Scientist: The target is the bacterial ribonuclease VapC: MKNNSLIYLLDTNVCIMYLKGKSLSINHHLDNLEPEKIAVCSVVKAELFYGSMRSNNLQKAIAVQKIFIEQFVSLPFDDECAENYGKIRADLANSGTPISSNDIQIASIALVNNLILVTHNVREFKRVKGLQIEDWEIV

The starting design is a nanobody: EVQLVESGGGVVQPGGSLRLSCVASRITIEFSNFAWYRQTPGNQRDWLATIQFDDDIGYADSVKGRFTVSRDNAKNTVYLQMNSLRPEDTALYYCRDRILRYWGQGTLVTVSS

Here is the predicted structure of the unmutated complex.
Amino acid sequence: MKNNSLIYLLDTNVCIMYLKGKSLSINHHLDNLEPEKIAVCSVVKAELFYGSMRSNNLQKAIAVQKIFIEQFVSLPFDDECAENYGKIRADLANSGTPISSNDIQIASIALVNNLILVTHNVREFKRVKGLQIEDWEIV
Amino acid sequence: EVQLVESGGGVVQPGGSLRLSCVASRITIEFSNFAWYRQTPGNQRDWLATIQFDDDIGYADSVKGRFTVSRDNAKNTVYLQMNSLRPEDTALYYCRDRILRYWGQGTLVTVSS
Repeated sequence: MKNNSLIYLLDTNVCIMYLKGKSLSINHHLDNLEPEKIAVCSVVKAELFYGSMRSNNLQKAIAVQKIFIEQFVSLPFDDECAENYGKIRADLANSGTPISSNDIQIASIALVNNLILVTHNVREFKRVKGLQIEDWEIV
Repeated sequence: EVQLVESGGGVVQPGGSLRLSCVASRITIEFSNFAWYRQTPGNQRDWLATIQFDDDIGYADSVKGRFTVSRDNAKNTVYLQMNSLRPEDTALYYCRDRILRYWGQGTLVTVSS
């Protein structure tokens, strides 16, 4: 079931930068949004959990990670996303501008759910036709 | 609901020191990340320092070497030690829980020449 209030999908680096508190612009954007407008997809969660599993105190790192991500809407990479992924990957291959498989999955989730992808990796994601992008690291 | 209460602000001369405290209630700081910010009138809040649950620490360039963030899990308190204070450090200082996204009410620091 799509959440009609969702607007944004966060990439992995945006989550990391927010947690560290270093980016005033990322902080400002997130601090002024209701959690119901923000999604963190399963692909991003996989990347975040990978980082937590490599921590010296992995039990605490996993607990902290879960508390953070549970505040936002979770979106899966489902069958509709998979069909969109195939289209995106074929388009990028035909234009000779590939991006990573994880990034294509994130982009497909954003497109299927009509969300704005929040990322600093504008150069690569702008190659995905129809994807709306915001870079919250720009002042 | 979660409350963060800052204290330790006041008036100090340039070159002086202050230690700010942030006492948390209804959460255990051990499982969260905390940051200090400051704000002058008409401006956005500036990030100063973050201490993560695993004690990884980051500082803004403007305060690195002068400010030290720390925490005491037993007292459920986060600290900001501010040394070598300058008039430009005059601001309202906030602590924030970065995981649960709660703000404190702030404590005022005035550095007067």

How does it sit on the target?

Colleague: Structures and outcomes here all come from computational prediction, with nothing measured in a lab. Numbering runs sequentially along each chain. The binder's CDR1 and CDR2 loops meet a target helix around Lys60. CDR3 sets Ile99 against the target's hydrophobic Leu19, Val64, Ile67 and Phe68, while its Arg96, Arg98 and Arg101 hydrogen-bond to target Tyr18. Framework residues reach target Gly21, Lys22 and Asn27.

Scientist: What does the binder mutation F53Q do?

Colleague: It is expected to hurt. Phe53 in CDR2 rests against target Lys60, Ala61 and Val64, and with glutamine the candidate has no reliable placement. A polar amide probably suits this largely nonpolar patch poorly.

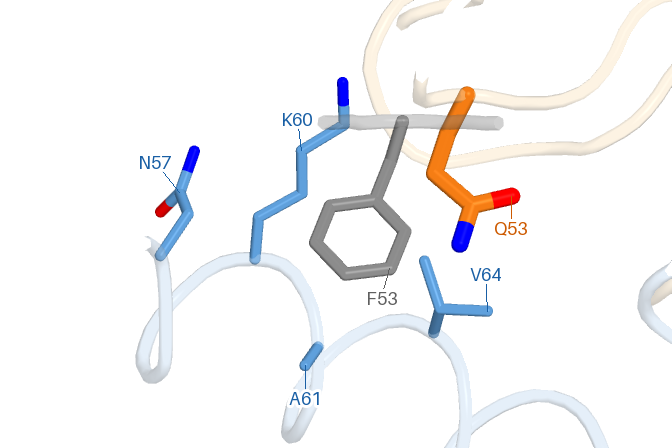
F53Q, with the old side chain gray, the new one orange, and target Asn57, Lys60, Ala61 and Val64 blue. Only one of the repeated predictions is pictured each time, with dashes for its possible hydrogen bonds; the discussion ignores those that don't recur across predictions.

Scientist: And S32D, in CDR1?

Colleague: Computed binding is about level, so serine stays. Either side chain only grazes target Val64. Binder Arg98 adds a hydrogen bond to target Tyr18, while binder Trp47 loses contact with target Gly21 and Lys22.

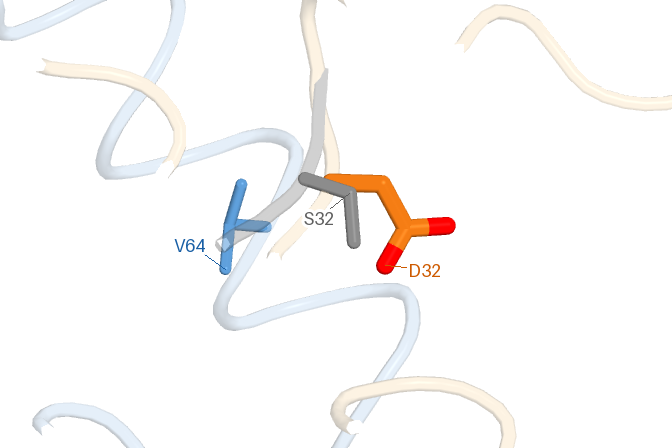
S32D beside target Val64.

Scientist: What about S32N together with F53L?

Colleague: The pair is computed to be unfavorable. An amide replaces the barely engaged serine, and leucine replaces the ring lying on the target helix. The candidate's position is uncertain, and neither mutation can be blamed alone.

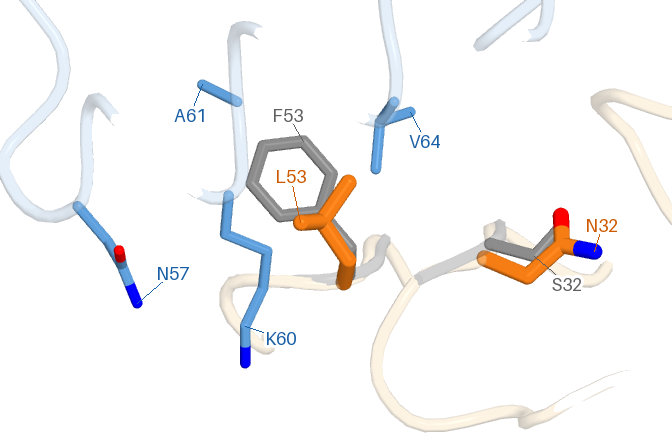
F53L and S32N laid onto the earlier design's pose, near target Lys60, Ala61 and Val64.

Scientist: How do D54L and R98W fare together?

Colleague: They are predicted to diminish binding. Asp54 in CDR2 has no stable target contact, whereas binder Arg98 hydrogen-bonds to target Asn27 and the Tyr18 backbone. Both charges give way to hydrophobic groups, but no dependable structure emerges to show which matters.

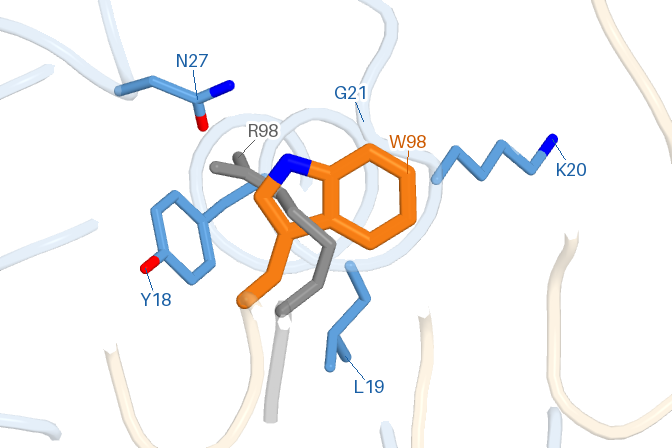
R98W among target Tyr18, Leu19, Lys20, Gly21 and Asn27.

Scientist: What happens with F31W?

Colleague: It is predicted to be tolerated, with no real gain, and is not kept. Phe31 in CDR1 touches target Lys60, and the larger tryptophan also reaches Gln59 and Ala63. Covering more of this helix apparently isn't enough.

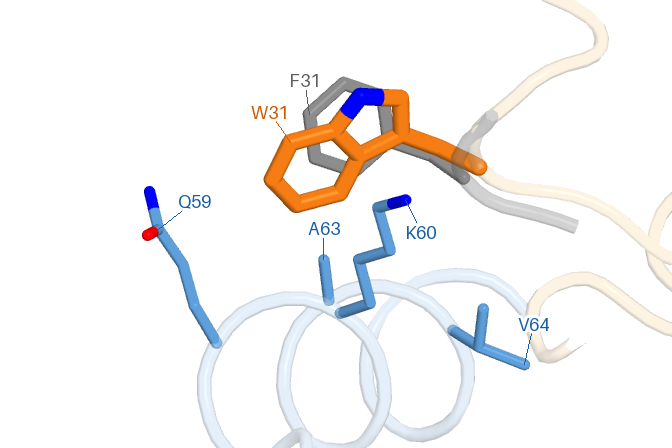
F31W with target Gln59, Lys60, Ala63 and Val64.

Scientist: And F53V?

Colleague: Computed binding hardly moves, so phenylalanine remains. Valine keeps target Lys60 and Val64 but misses Ala61. Binder Gln52 gains a hydrogen bond to the target's Lys20 backbone, as binder Trp47 leaves target Gly21 and Lys22. An aromatic ring seems dispensable at position 53.

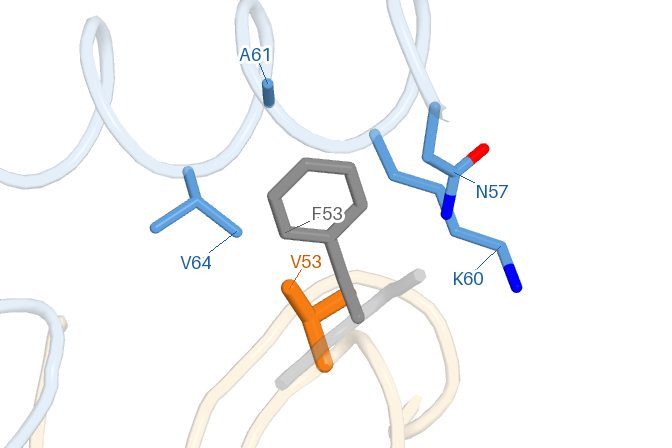
F53V facing target Lys60, Ala61 and Val64.

Scientist: What does D56F do in CDR2?

Colleague: It is expected to make little difference and is set aside. The aspartate has no consistent partner, while phenylalanine leans on target Lys22. Contact with a flexible lysine may be worth little.

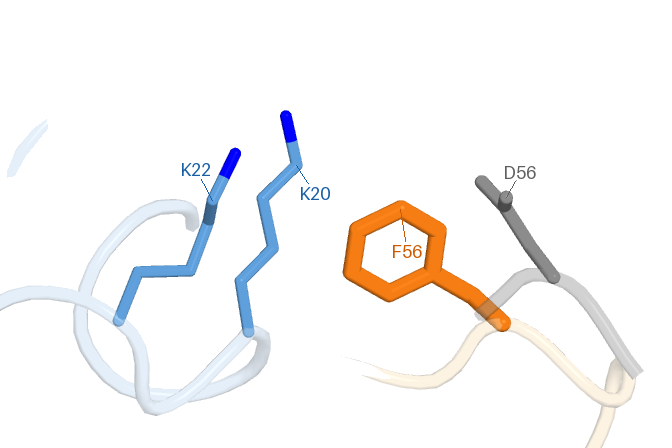
D56F near target Lys20 and Lys22.

Scientist: Suppose E30D is combined with D54L?

Colleague: That is predicted to be damaging. Binder Glu30 lies against target Lys60 and forms a salt bridge with it, which the shorter aspartate might struggle to keep. But the candidate cannot be placed reliably, and D54L is shared with another unfavorable pair, so either mutation could be responsible.

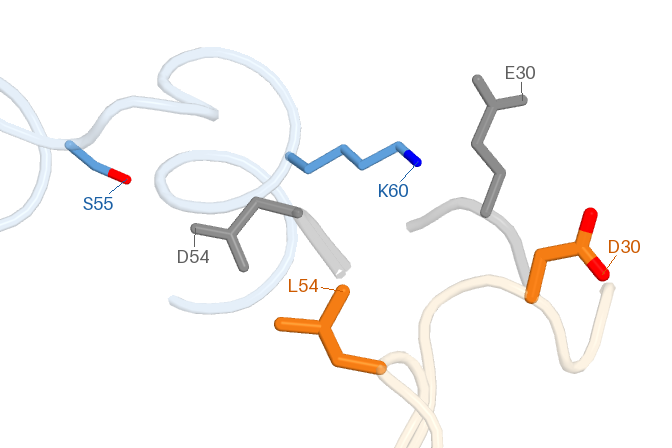
E30D and D54L with target Ser55 and Lys60.

Scientist: How about F31L with Q52E?

Colleague: Computed binding goes up, making this the best design so far. Binder Leu31 keeps the contact with target Lys60 and adds Val64, a natural partner for an aliphatic side chain. Glu52 in CDR2, like the glutamine, only brushes target Lys20, though their opposite charges may attract. The two contributions can't be separated.

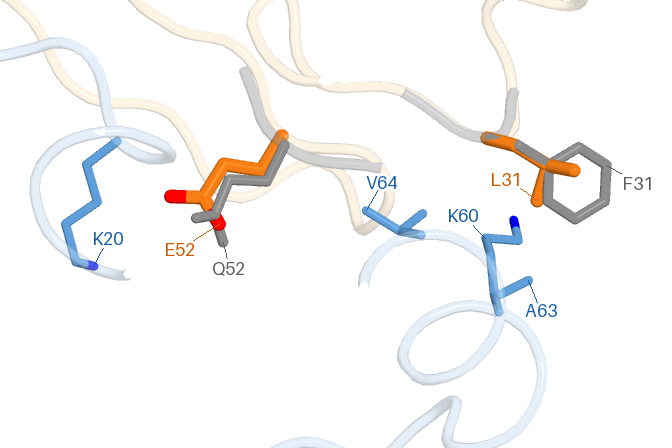
F31L and Q52E with target Lys20, Lys60, Ala63 and Val64.

Scientist: On that background, what does R98W do alone?

Colleague: It is predicted to be roughly neutral, so arginine stays. Tryptophan keeps target Tyr18 and Gly21, touches Lys20, and exchanges the Asn27 hydrogen bond for one to the Leu19 backbone. Its own backbone also bonds to target Tyr18. Binder Tyr37, Trp47 and Thr50 lose contacts around target Lys20 and Gly21, perhaps offsetting the gains. This casts more suspicion on D54L in the earlier pairing, although the background differs.

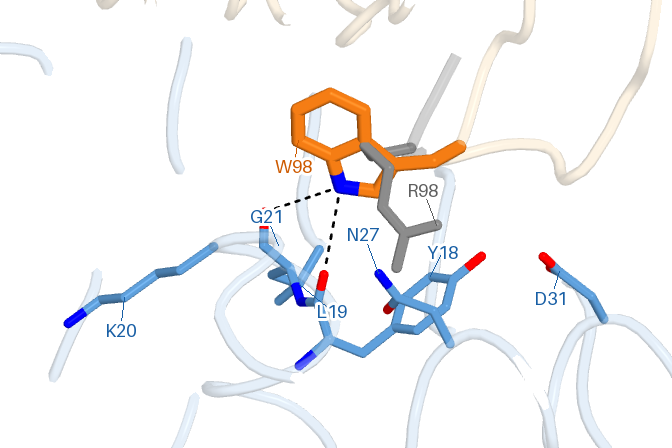
R98W beside target Tyr18, Leu19, Lys20, Gly21 and Asn27.

Scientist: And S32L with F53L?

Colleague: Computed binding goes down sharply. Position 32 gains bulk near target Val64, position 53 loses its ring, and no trustworthy arrangement remains to explain the drop. Both candidates carrying F53L fare badly, but both also alter binder Ser32, so the cause stays open.

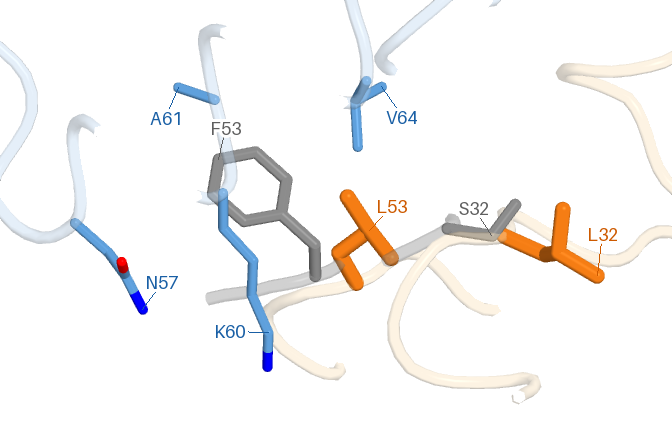
F53L and S32L near target Lys60, Ala61 and Val64.

Scientist: What about I99V, in CDR3?

Colleague: It is expected to help, and joins the best design so far. Valine, one carbon smaller, still nestles against target Leu19, Ile67 and Phe68, and its backbone still hydrogen-bonds to Gln71. It gives up target Val64, and binder Arg101 loses a hydrogen bond to the target's Leu30 backbone. These contacts don't explain the improvement.

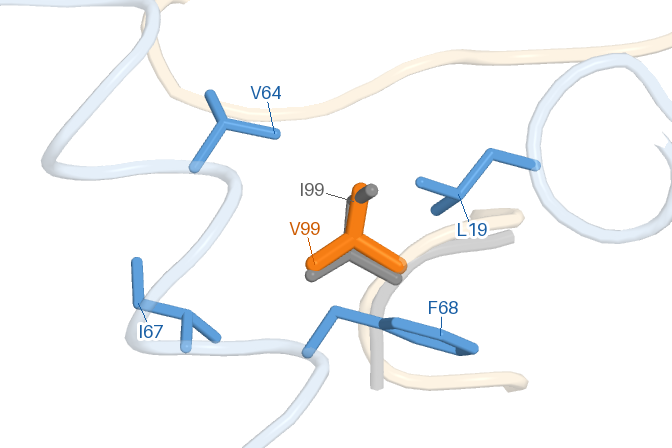
I99V among target Leu19, Val64, Ile67 and Phe68.

Scientist: What comes of R98M?

Colleague: It is predicted to boost binding greatly and is carried forward. Methionine drops arginine's hydrogen bonds to target Asn27 and the Tyr18 backbone, but stays against Tyr18 and Gly21, with its own backbone now bonding to Tyr18. Elsewhere, binder Leu31 settles against target Val64 and framework Trp103 gains a hydrogen bond to target Asp31, while binder Val99 leaves target Leu19. A flexible, uncharged chain plausibly fits here without the cost of burying a charge.

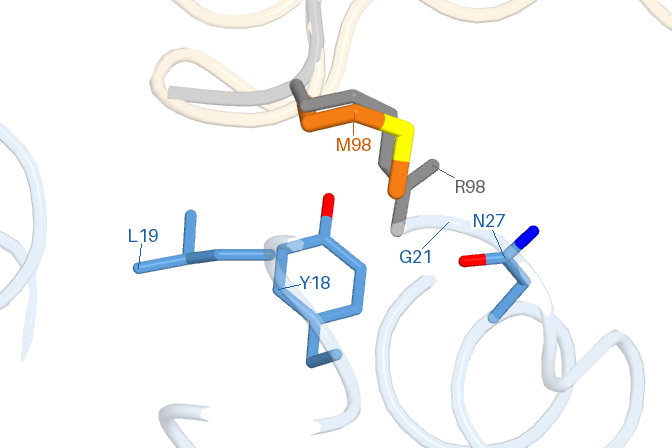
R98M with target Tyr18, Leu19, Gly21 and Asn27.

Scientist: And M98F?

Colleague: That is computed to be strongly unfavorable, so methionine stays. Phenylalanine touches target Tyr18, Gly21 and Asn27, but the backbone hydrogen bond to Tyr18 disappears. Binder Trp47 loses target Gly21, and target Lys20 loses both its packing with binder Thr50 and a salt bridge that binder Glu52 makes in the best design so far. Tryptophan also disturbs this region while merely matching arginine, so rigid rings may displace their neighbors.

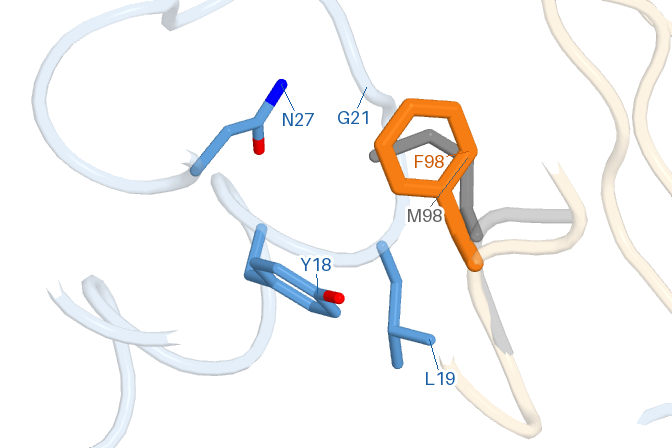
M98F with target Tyr18, Leu19, Gly21 and Asn27.

Scientist: What does R101N do?

Colleague: It is expected to hurt and is not adopted. Arg101 in CDR3 lies against target Tyr18 and Phe72 and hydrogen-bonds to Gln71, whereas asparagine scarcely reaches Tyr18 and Asp31. The hydrogen bonds from binder Met98 and Trp103 also vanish. Binder Arg96 gains one to target Asn27, and binder Met98 and Val99 meet target Leu19, but this apparently cannot replace arginine's reach.

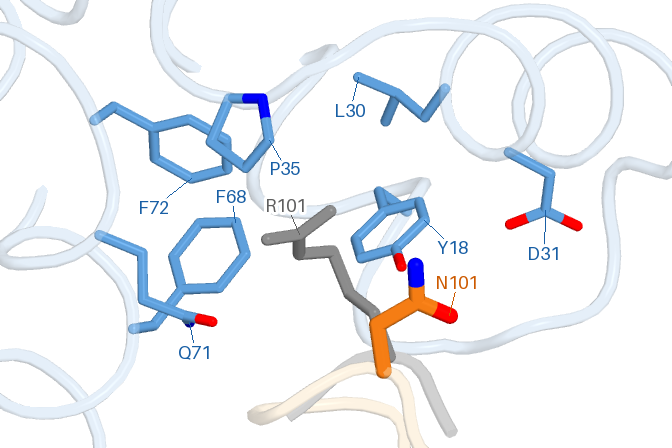
R101N near target Tyr18, Asp31, Gln71 and Phe72.

Scientist: Which design is best overall?

Colleague: The one carrying F31L, Q52E, R98M and I99V: EVQLVESGGGVVQPGGSLRLSCVASRITIELSNFAWYRQTPGNQRDWLATIEFDDDIGYADSVKGRFTVSRDNAKNTVYLQMNSLRPEDTALYYCRDMVLRYWGQGTLVTVSS

Its predicted binding is far better than the starting design's, and its interface is modelled with confidence.

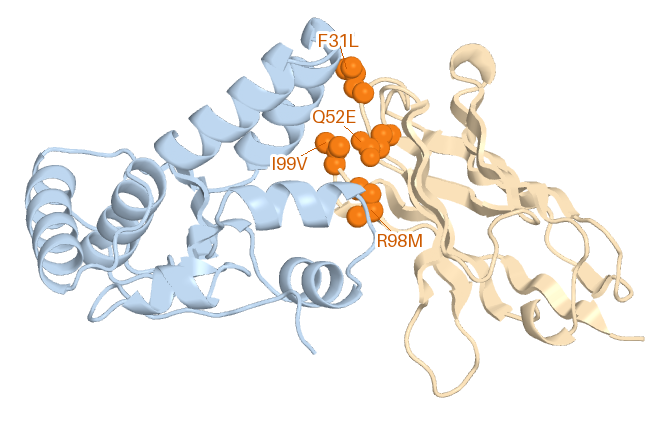
The final complex, with the target pale blue, the binder pale orange, and side chains that differ from the start as orange spheres.

Scientist: So what does this target want from a binder?

Colleague: Around target Tyr18, the predictions favor flexible, uncharged methionine at binder position 98 and long arginine at 101, with binder Arg96 forming a salt bridge to target Asp31. Along the target helix from Lys60 to Phe68, they favor hydrophobic binder residues: valine at 99, phenylalanine or valine at 53, and leucine at 31, supported by Leu100. Binder Glu30 and Glu52 pair with target Lys60 and Lys20, though the evidence for Leu31 and Glu52 comes only jointly. Binder Tyr37, Trp47 and Thr50 hold the stretch around target Gly21.

The predictions argue against glutamine at 53, asparagine at 101, and phenylalanine in place of methionine at 98. D54L, E30D, F53L, S32N and S32L deserve caution, though each appears only in pairs. Extra aromatic contact at 31 or 56 brings no clear computed benefit, suggesting that fit matters more here than size.